The target is L-rhamnose mutarotase from the Terrabacteria group: MTRVCFQLRIDPDRLDEYRHRHAAVWPEMLRELEASGRRNYSLFLRPDGLLIGYYETDSATASDAHLAQSRVAAIWEEYMADLFVGRSGRADQAAITLEEVFHLEDQLAELDQHHPHAGTTPPLDDSDPNEGER

The starting binder is a nanobody, numbered sequentially along its chain: QVQLQESGGGLVQAGGSLRLSCAASGSFDGLLYAGWYRQAPGKQRELVAAIYGGGTISYANSVKGRFTISRDNAANTVYLQMNSLKPEDTAVYYCNVYLPVTEASLDEYWGQGTQVTVSS

Co-folded model of the target and the binder:
């Protein structure tokens, strides 16, 4: 399982339109995202137009290949294109992938392996699937 | 509901030209996509040319430089200009259109097809 985080730039004068188009994304597009293997997919929008996307997948390469060949995804990307700064190419191809620098559960697991004696407590129970956020 | 009617097909000699038209019974307001597909006997339907709502155009490699897709929004019509036709272009040509609906679902429409036959 791979965590993917990326950024894009939305025209700051078009943020309300961006929110409107995402309020009820086409069911056909939702199904394509699911079929591509993306899970826990969220988009976060900063007031100055910075867009942060996060999702989880078993293979980013397979997910990208599925969407690159999807007619529905191509139509969606063209539909959205007028809202992005730069306006060249598909937005999913202009995204900048961000480096993961911290994951809490990875470091907690490392502590349990290297400090089994320090406190001798059961590992923290992570019953919440909200990963990647503190 | 929108209905699509293709026209302009027929028999033409190799090297000739045809212009296909796909006329809609309703408005292309908010047109997201229009595409021409073709299907030869015993083969799967394949994309020939597409034009997106924002004006981006794509072509199959086999037709680049010979075919041109265009649209006339006032006439609610999409065209495929086919030049330098070859026998391998022989197929039934279909028009495909996507329009948005309120509440975020795509309306997909297909025409019934028009036959193009290119003789050698």
């Amino acid at each position: 399982m791979t965590r993917v985080c990326f950024q894009l730039r939305i025209d700051p004068d078009r943020l309300d339109e961006y929110r409107h188009r995402h309020a009820a994304v086409w069911p056909e597009m939702l199904r394509e995202l699911e079929a591509s293997g993306r899970r826990n997919y969220s988009l976060f929008l900063r007031p100055d137009g910075l867009l942060i996307g996060y999702y989880e997948t078993d293979s980013a390469t397979a997910s990208d290949a599925h969407l690159a060949q999807s007619r529905v995804a191509a139509i969606w990307e063209e539909y959205m294109a007028d809202l992005f700064v730069g306006r060249s190419g598909r937005a999913d191809q202009a995204a900048i992938t961000l480096e993961e620098v911290f994951h809490l559960e990875d470091q907690l697991a490392e502590l349990d392996q290297h400090h089994p004696h320090a406190g001798t407590t059961p590992p923290l129970d992570d019953s919440d699937p909200n990963e990647g956020e503190r | 509901q929108v209905q699509l009617q293709e026209s302009g097909g027929g028999l033409v000699q190799a090297g000739g030209s045809l212009r296909l038209s796909c006329a809609a019974s309703g408005s292309f307001d908010g047109l997201l996509y229009a595409g021409w597909y073709r299907q030869a006997p015993g083969k799967q339907r394949e994309l020939v040319a597409a034009i997106y709502g924002g004006g981006t155009i794509s072509y199959a490699n086999s037709v680049k430089g010979r075919f041109t897709i265009s649209r006339d929004n006032a006439a609610n019509t999409v065209y495929l200009q086919m030049n330098s036709l070859k026998p391998e272009d022989t197929a039934v040509y279909y028009c495909n259109v996507y329009l948005p609906v309120t509440e975020a679902s795509l309306d997909e429409y297909w025409g019934q097809g028009t036959q193009v036959t290119v003789s050698s």

The site consists of the target's helical residues Pro27, Glu28, Arg71, Val72, Ala74, Ile75, Glu78 and Tyr79, plus loop residues Ala24 and Trp26. Every structure here, and every change in binding, is a computational estimate rather than a measurement. Mutations are made on the binder, always in the best design so far, which we call the template.

We begin with Leu32Gln/Leu106Phe. Leu32, in CDR1, rests against the target's Trp26 and Tyr79. Leu106, in CDR3, touches Trp26 and Val72, and meets Glu28 through both packing and a backbone hydrogen bond. If we introduce the pair, we see far looser predicted binding, with no reliable pose. Glutamine may be too polar for the aromatic patch, or phenylalanine too bulky, but we cannot separate them.

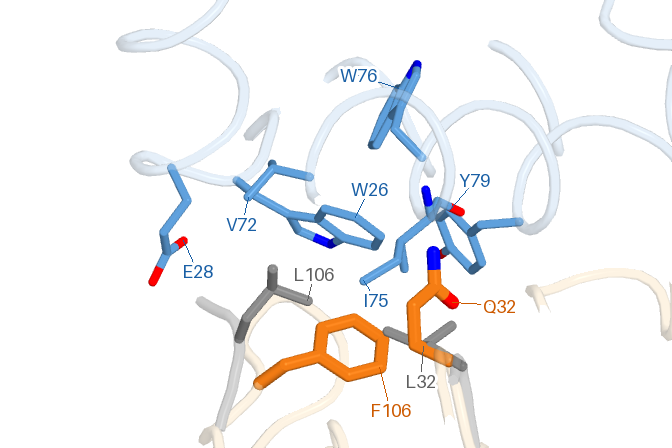
Leu32Gln/Leu106Phe is overlaid on the template's pose, with old side chains gray, new ones orange, and target residues, including Trp26, Glu28 and Tyr79, blue. Throughout, dashed lines are the polar contacts of just the one model drawn; the text goes by what most predictions agree on, which may be fewer bonds.

Tyr33Lys replaces a CDR1 ring that lies against the target's Arg71 and Ile75. As a result, much predicted affinity is lost, and the model cannot place the binder with confidence. Lysine probably gives up the ring's broad packing surface while bringing a positive charge near arginine.

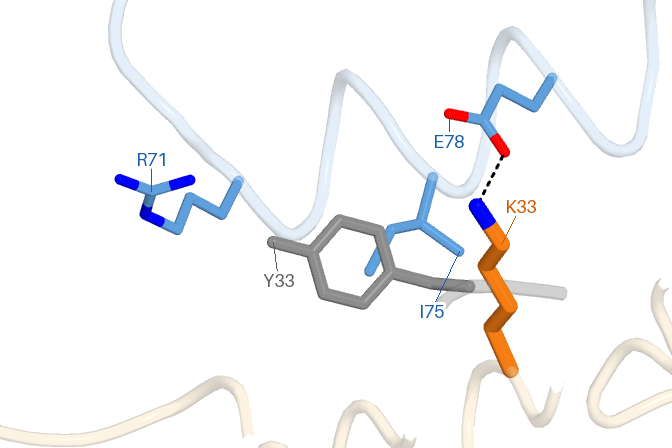
Tyr33Lys is shown with the target's Arg71, Ile75 and Glu78.

Leu32Met/Ser58Asp changes the leucine on Trp26 and Tyr79, along with a CDR2 serine that makes no lasting target contact. This design is predicted to be the stronger binder and becomes the template. Met32 keeps both aromatic partners and also reaches Ile75, while Asp58 stays clear of the target. The binder's Tyr33 gains a hydrogen bond to Arg71, and its Gly55 backbone gains one to Glu78. Meanwhile, Arg71 loses its hydrogen bonds with Asn96 and Tyr98 and its salt bridge with Glu108. Flexible methionine may fit the hydrophobic patch better, but neither mutation is tested alone.

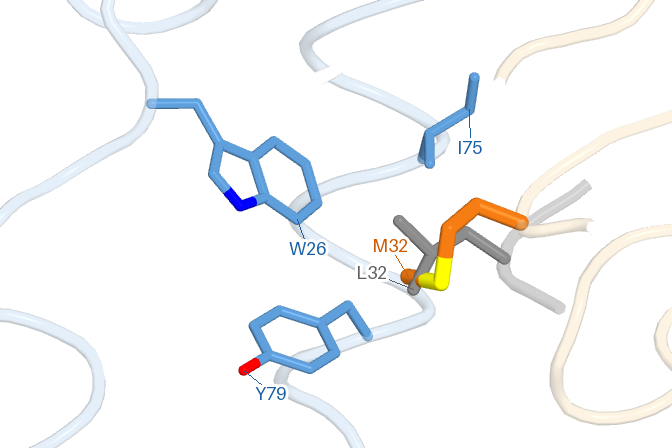
Leu32Met is shown with the target's Trp26, Ile75 and Tyr79.

Next we examine Gly54Val, in CDR2, where the glycine backbone hydrogen-bonds to the target's Glu78. Predicted binding is greatly diminished, and no dependable pose emerges. Glycine allows backbone angles that branched valine resists, so the loop may lose the shape that presents it to Glu78.

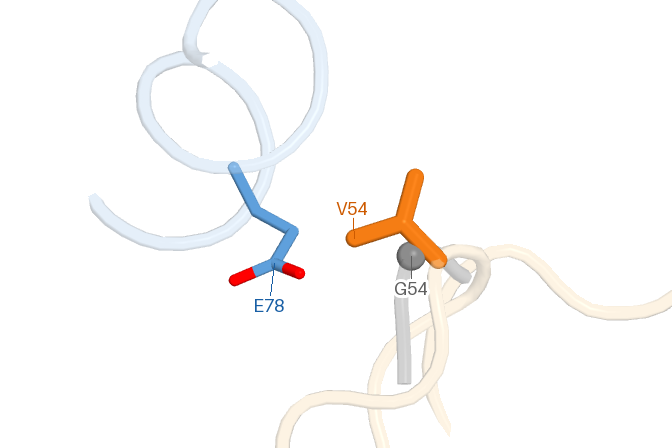
Gly54Val is shown with the target's Glu78.

Tyr98Ala trims a CDR3 ring that contacts the target's Arg71 and Ile75. If we introduce it, the model gives far looser binding and no convincing arrangement of the complex. A methyl group presumably cannot cover the surface the ring did.

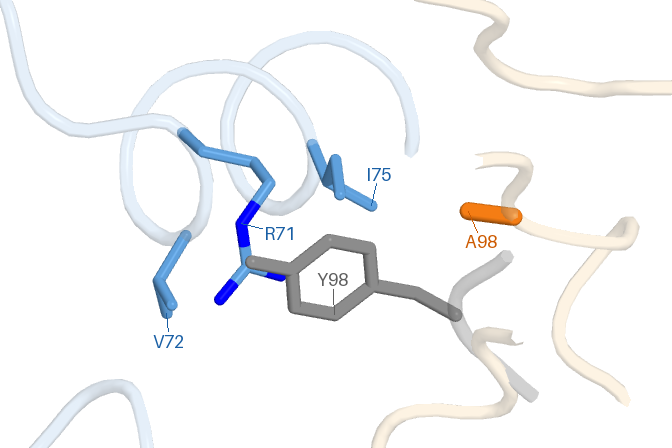
Tyr98Ala is shown with the target's Arg71, Val72 and Ile75.

Thr56Tyr alters a CDR2 residue that both hydrogen-bonds to and nestles against the target's Glu78. As a result, predicted affinity is lost. Tyr56 only grazes Glu78, and the Gly55 backbone bond disappears, although framework Tyr37 gains packing on Arg71 and Glu108 regains its salt bridge. Tyrosine has a hydroxyl too, but probably holds it too far out to substitute for threonine's.

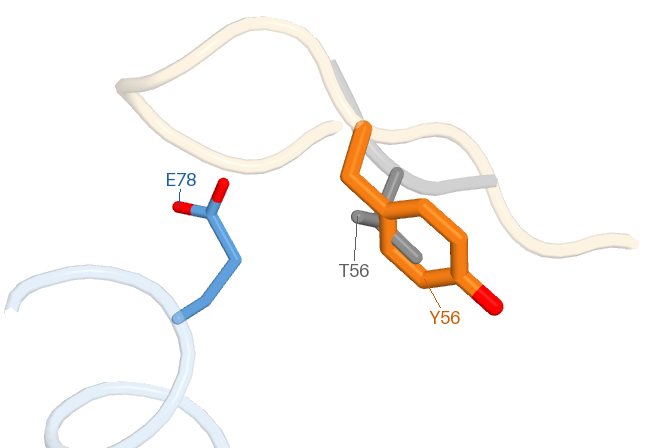
Thr56Tyr is shown with the target's Glu78.

Gly54Ser/Tyr98Asn changes the glycine bonded to Glu78 and the ring covering Arg71 and Ile75. Compared with the template, this design is predicted to be much the weaker binder. Ser54 hydrogen-bonds to Glu78, and Asn98 hydrogen-bonds to Arg71 while touching Ile75. Arg71 also recovers its links to the binder's Asn96 and Glu108, but loses hydrogen bonds with Tyr33 and Tyr37, and Gly55 lets go of Glu78. The new polar contacts seem not to repay the missing ring or the altered loop, and either mutation could be responsible.

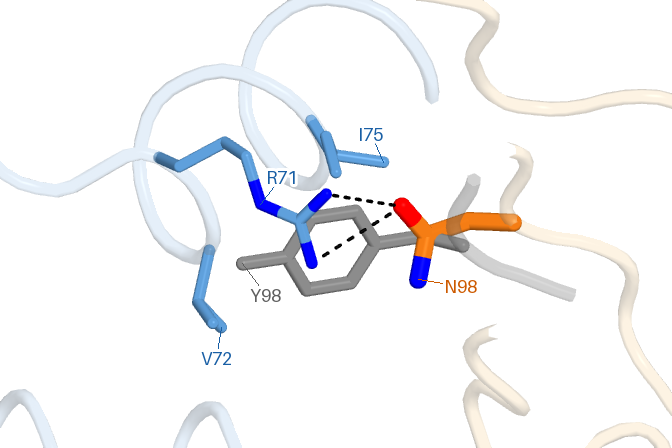
Tyr98Asn is shown with the target's Arg71, Val72 and Ile75.

Here we examine Met32Val, replacing the methionine that spans the target's Trp26, Ile75 and Tyr79. Computed binding is sharply diminished, and the binder finds no trustworthy pose. Valine is hydrophobic but shorter than leucine or methionine, which suggests that this position needs reach as well.

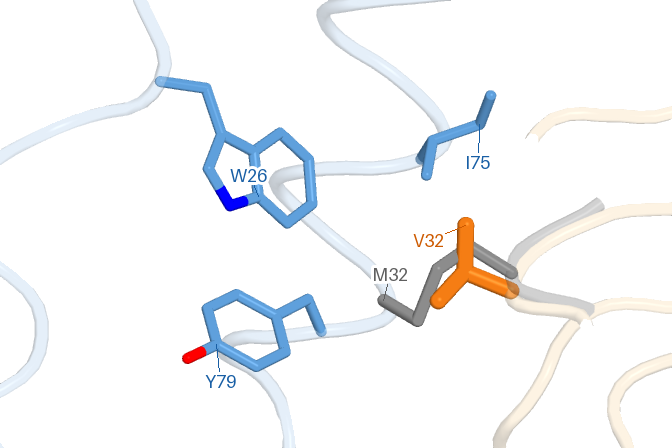
Met32Val is shown with the target's Trp26, Ile75 and Tyr79.

Ala104Pro changes a CDR3 alanine that just brushes the target's Ala24, Trp26 and Pro27. If we introduce it, we see tighter predicted binding, so it joins the template. Pro104 settles against Ala24, and the neighboring Ser105 gains a hydrogen bond to the target's Glu28. Proline adds nonpolar surface and restricts the backbone, which may hold the loop in a shape suited to this edge of the site.

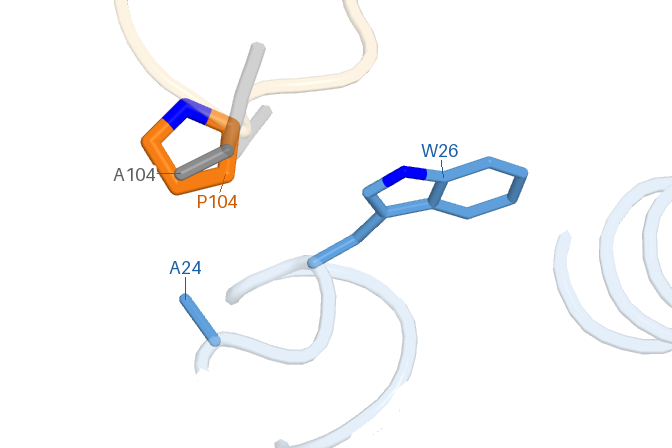
Ala104Pro is shown with the target's Ala24 and Trp26.

Thr56His again replaces the threonine that packs against and hydrogen-bonds to Glu78. As a result, modelled affinity is lost. His56 still lies against Glu78 but makes no hydrogen bond, and the backbone bonds from Gly54 and Gly55 vanish too. As with tyrosine, a ring seems to disturb the loop's close fit around the carboxylate.

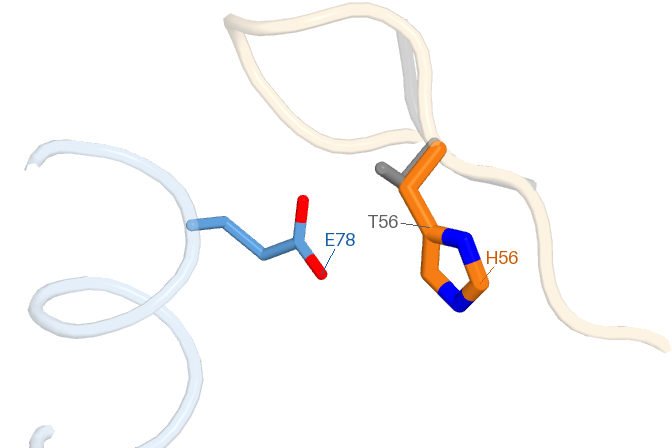
Thr56His is shown with the target's Glu78.

Leu106Arg changes a leucine that now contacts the target's Trp26 and Ile75, with its backbone bonded to Glu28. This design is predicted to be by far the weaker binder, and its placement is uncertain. The nearby glutamate might seem to invite arginine, but the leucine side chain occupies a hydrophobic spot, where burying a charge is probably costly.

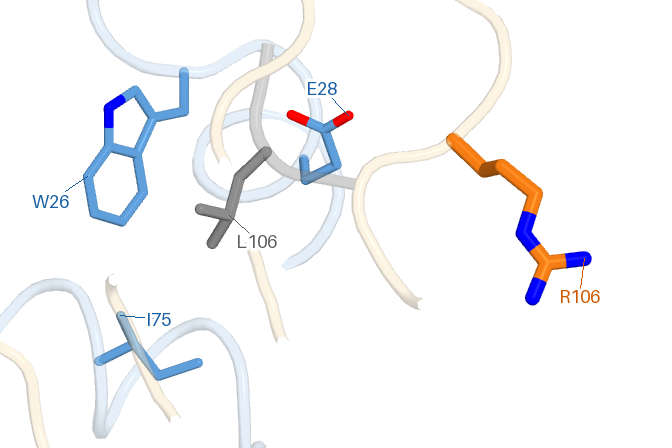
Leu106Arg is overlaid on the template's pose, with the target's Trp26, Glu28 and Ile75.

Now we examine Tyr33Thr/Tyr52Lys. Both tyrosines hydrogen-bond to the target's Arg71. Tyr33 also packs against Arg71 and Ile75, while Tyr52, in CDR2, lies across Ala74, Ile75 and Glu78. Predicted binding is greatly diminished, leaving no credible pose. Removing both rings probably strips much of the cover from this helix, though each mutation's share is unknown.

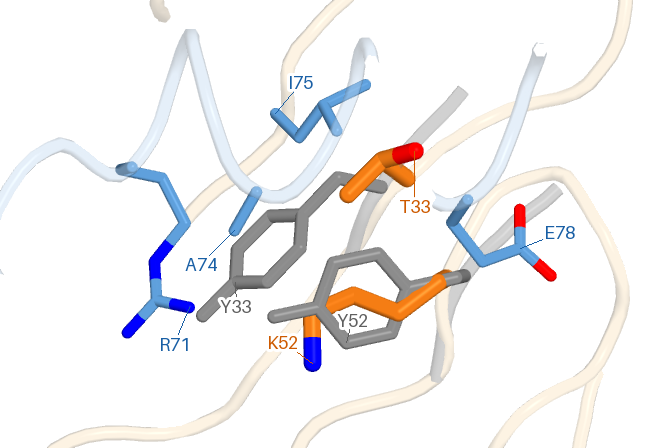
Tyr33Thr/Tyr52Lys is overlaid on the template's pose, with the target's Arg71, Ala74, Ile75 and Glu78.

Pro100Leu changes a CDR3 proline with no persistent target contact. If we introduce it, the model gives tighter binding, and it is carried into the template. Leu100 reaches the target's Trp26, with no contacts lost elsewhere. The longer nonpolar side chain likely helps by burying more of the tryptophan ring.

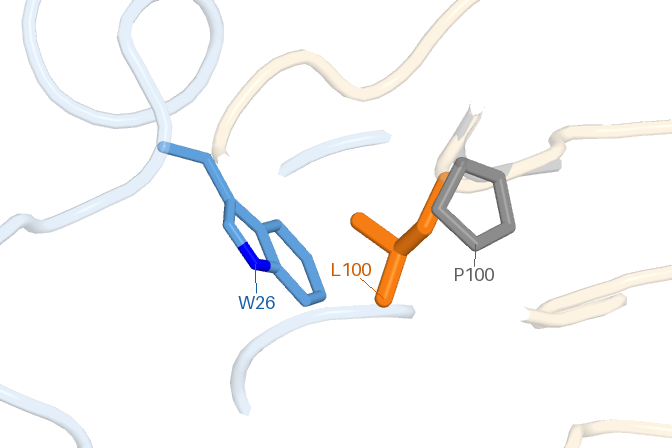
Pro100Leu is shown with the target's Trp26.

Gly53Pro replaces a CDR2 glycine in only glancing contact with the target's Glu78. As a result, a great deal of predicted affinity is lost. Pro53 does press against Ile75 and Glu78, but the binder's Thr56 loses its packing and backbone hydrogen bond with Glu78. Proline probably forces this loop into a less suitable shape, at a cost its own contacts cannot cover.

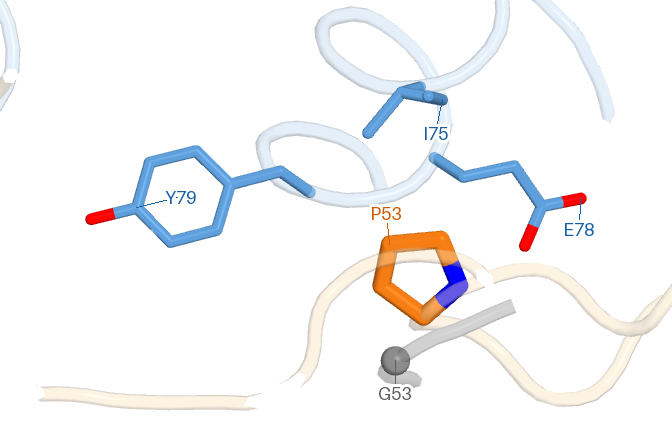
Gly53Pro is shown with the target's Ile75, Glu78 and Tyr79.

Tyr52His changes the tyrosine that hydrogen-bonds to Arg71 and covers Ala74, Ile75 and Glu78. Against the template, this design is predicted to be much the weaker binder. His52 touches only Glu78, which loses Gly55's backbone bond and Thr56's packing. The binder's Tyr37 and Asn96 gain hydrogen bonds to Arg71, evidently without compensating. The smaller, more polar ring seems unable to span the helix as tyrosine does.

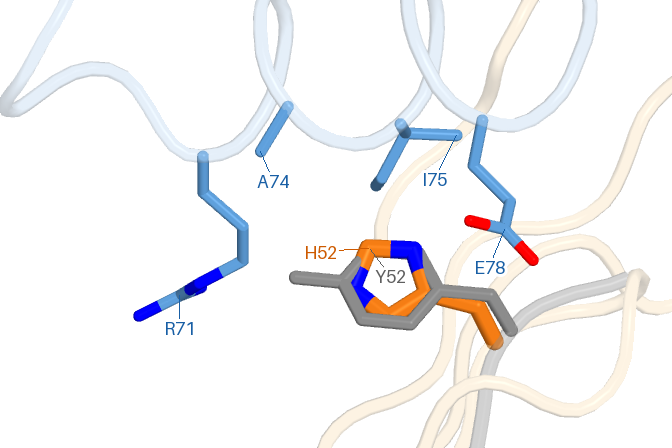
Tyr52His is shown with the target's Arg71, Ala74, Ile75 and Glu78.

The best design carries Leu32Met/Ser58Asp/Pro100Leu/Ala104Pro and is predicted to bind far better than the start, with moderate confidence in its modelled interface: QVQLQESGGGLVQAGGSLRLSCAASGSFDGLMYAGWYRQAPGKQRELVAAIYGGGTIDYANSVKGRFTISRDNAANTVYLQMNSLKPEDTAVYYCNVYLLVTEPSLDEYWGQGTQVTVSS

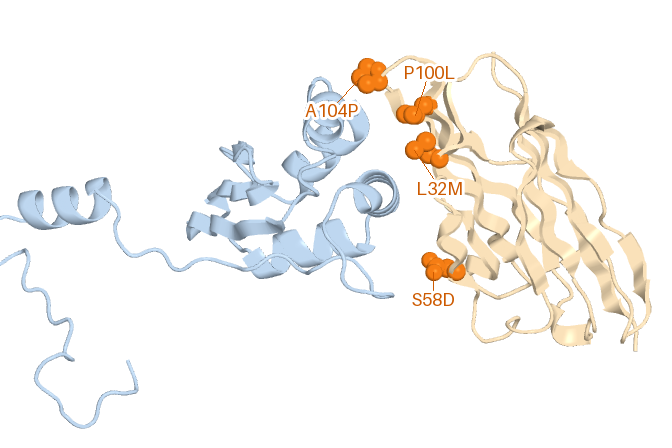
The final complex has the target in pale blue, the binder in pale orange, and side chains that differ from the start as orange spheres.

Around the target's Trp26, the predictions favor nonpolar side chains with enough reach: methionine at binder position 32, which also meets Tyr79, leucine at 100 and 106, and proline at 104, toward Ala24 and Pro27. Shortening position 32 or putting a charge at 106 is disfavored. Nearby, the target's Glu28 takes hydrogen bonds from Ser105 and the Leu106 backbone, though the binder's Asp107 leaves a like charge close to it, whose effect is untested.

Over the target's Arg71 and Ile75, the predictions favor tyrosines at 33, 52 and 98, all providing broad packing, with 33 and 52 also hydrogen-bonding to the arginine. Every design that replaces any of these with a smaller or charged residue fares far worse, and extra polar contacts to Arg71 do not by themselves signal improvement.

At the target's Glu78, the predictions favor a compact CDR2 loop, with glycines at 53 to 55 and threonine at 56 together offering backbone and hydroxyl hydrogen bonds. Avoid proline at 53, valine at 54 and rings at 56, which appear to spoil that fit.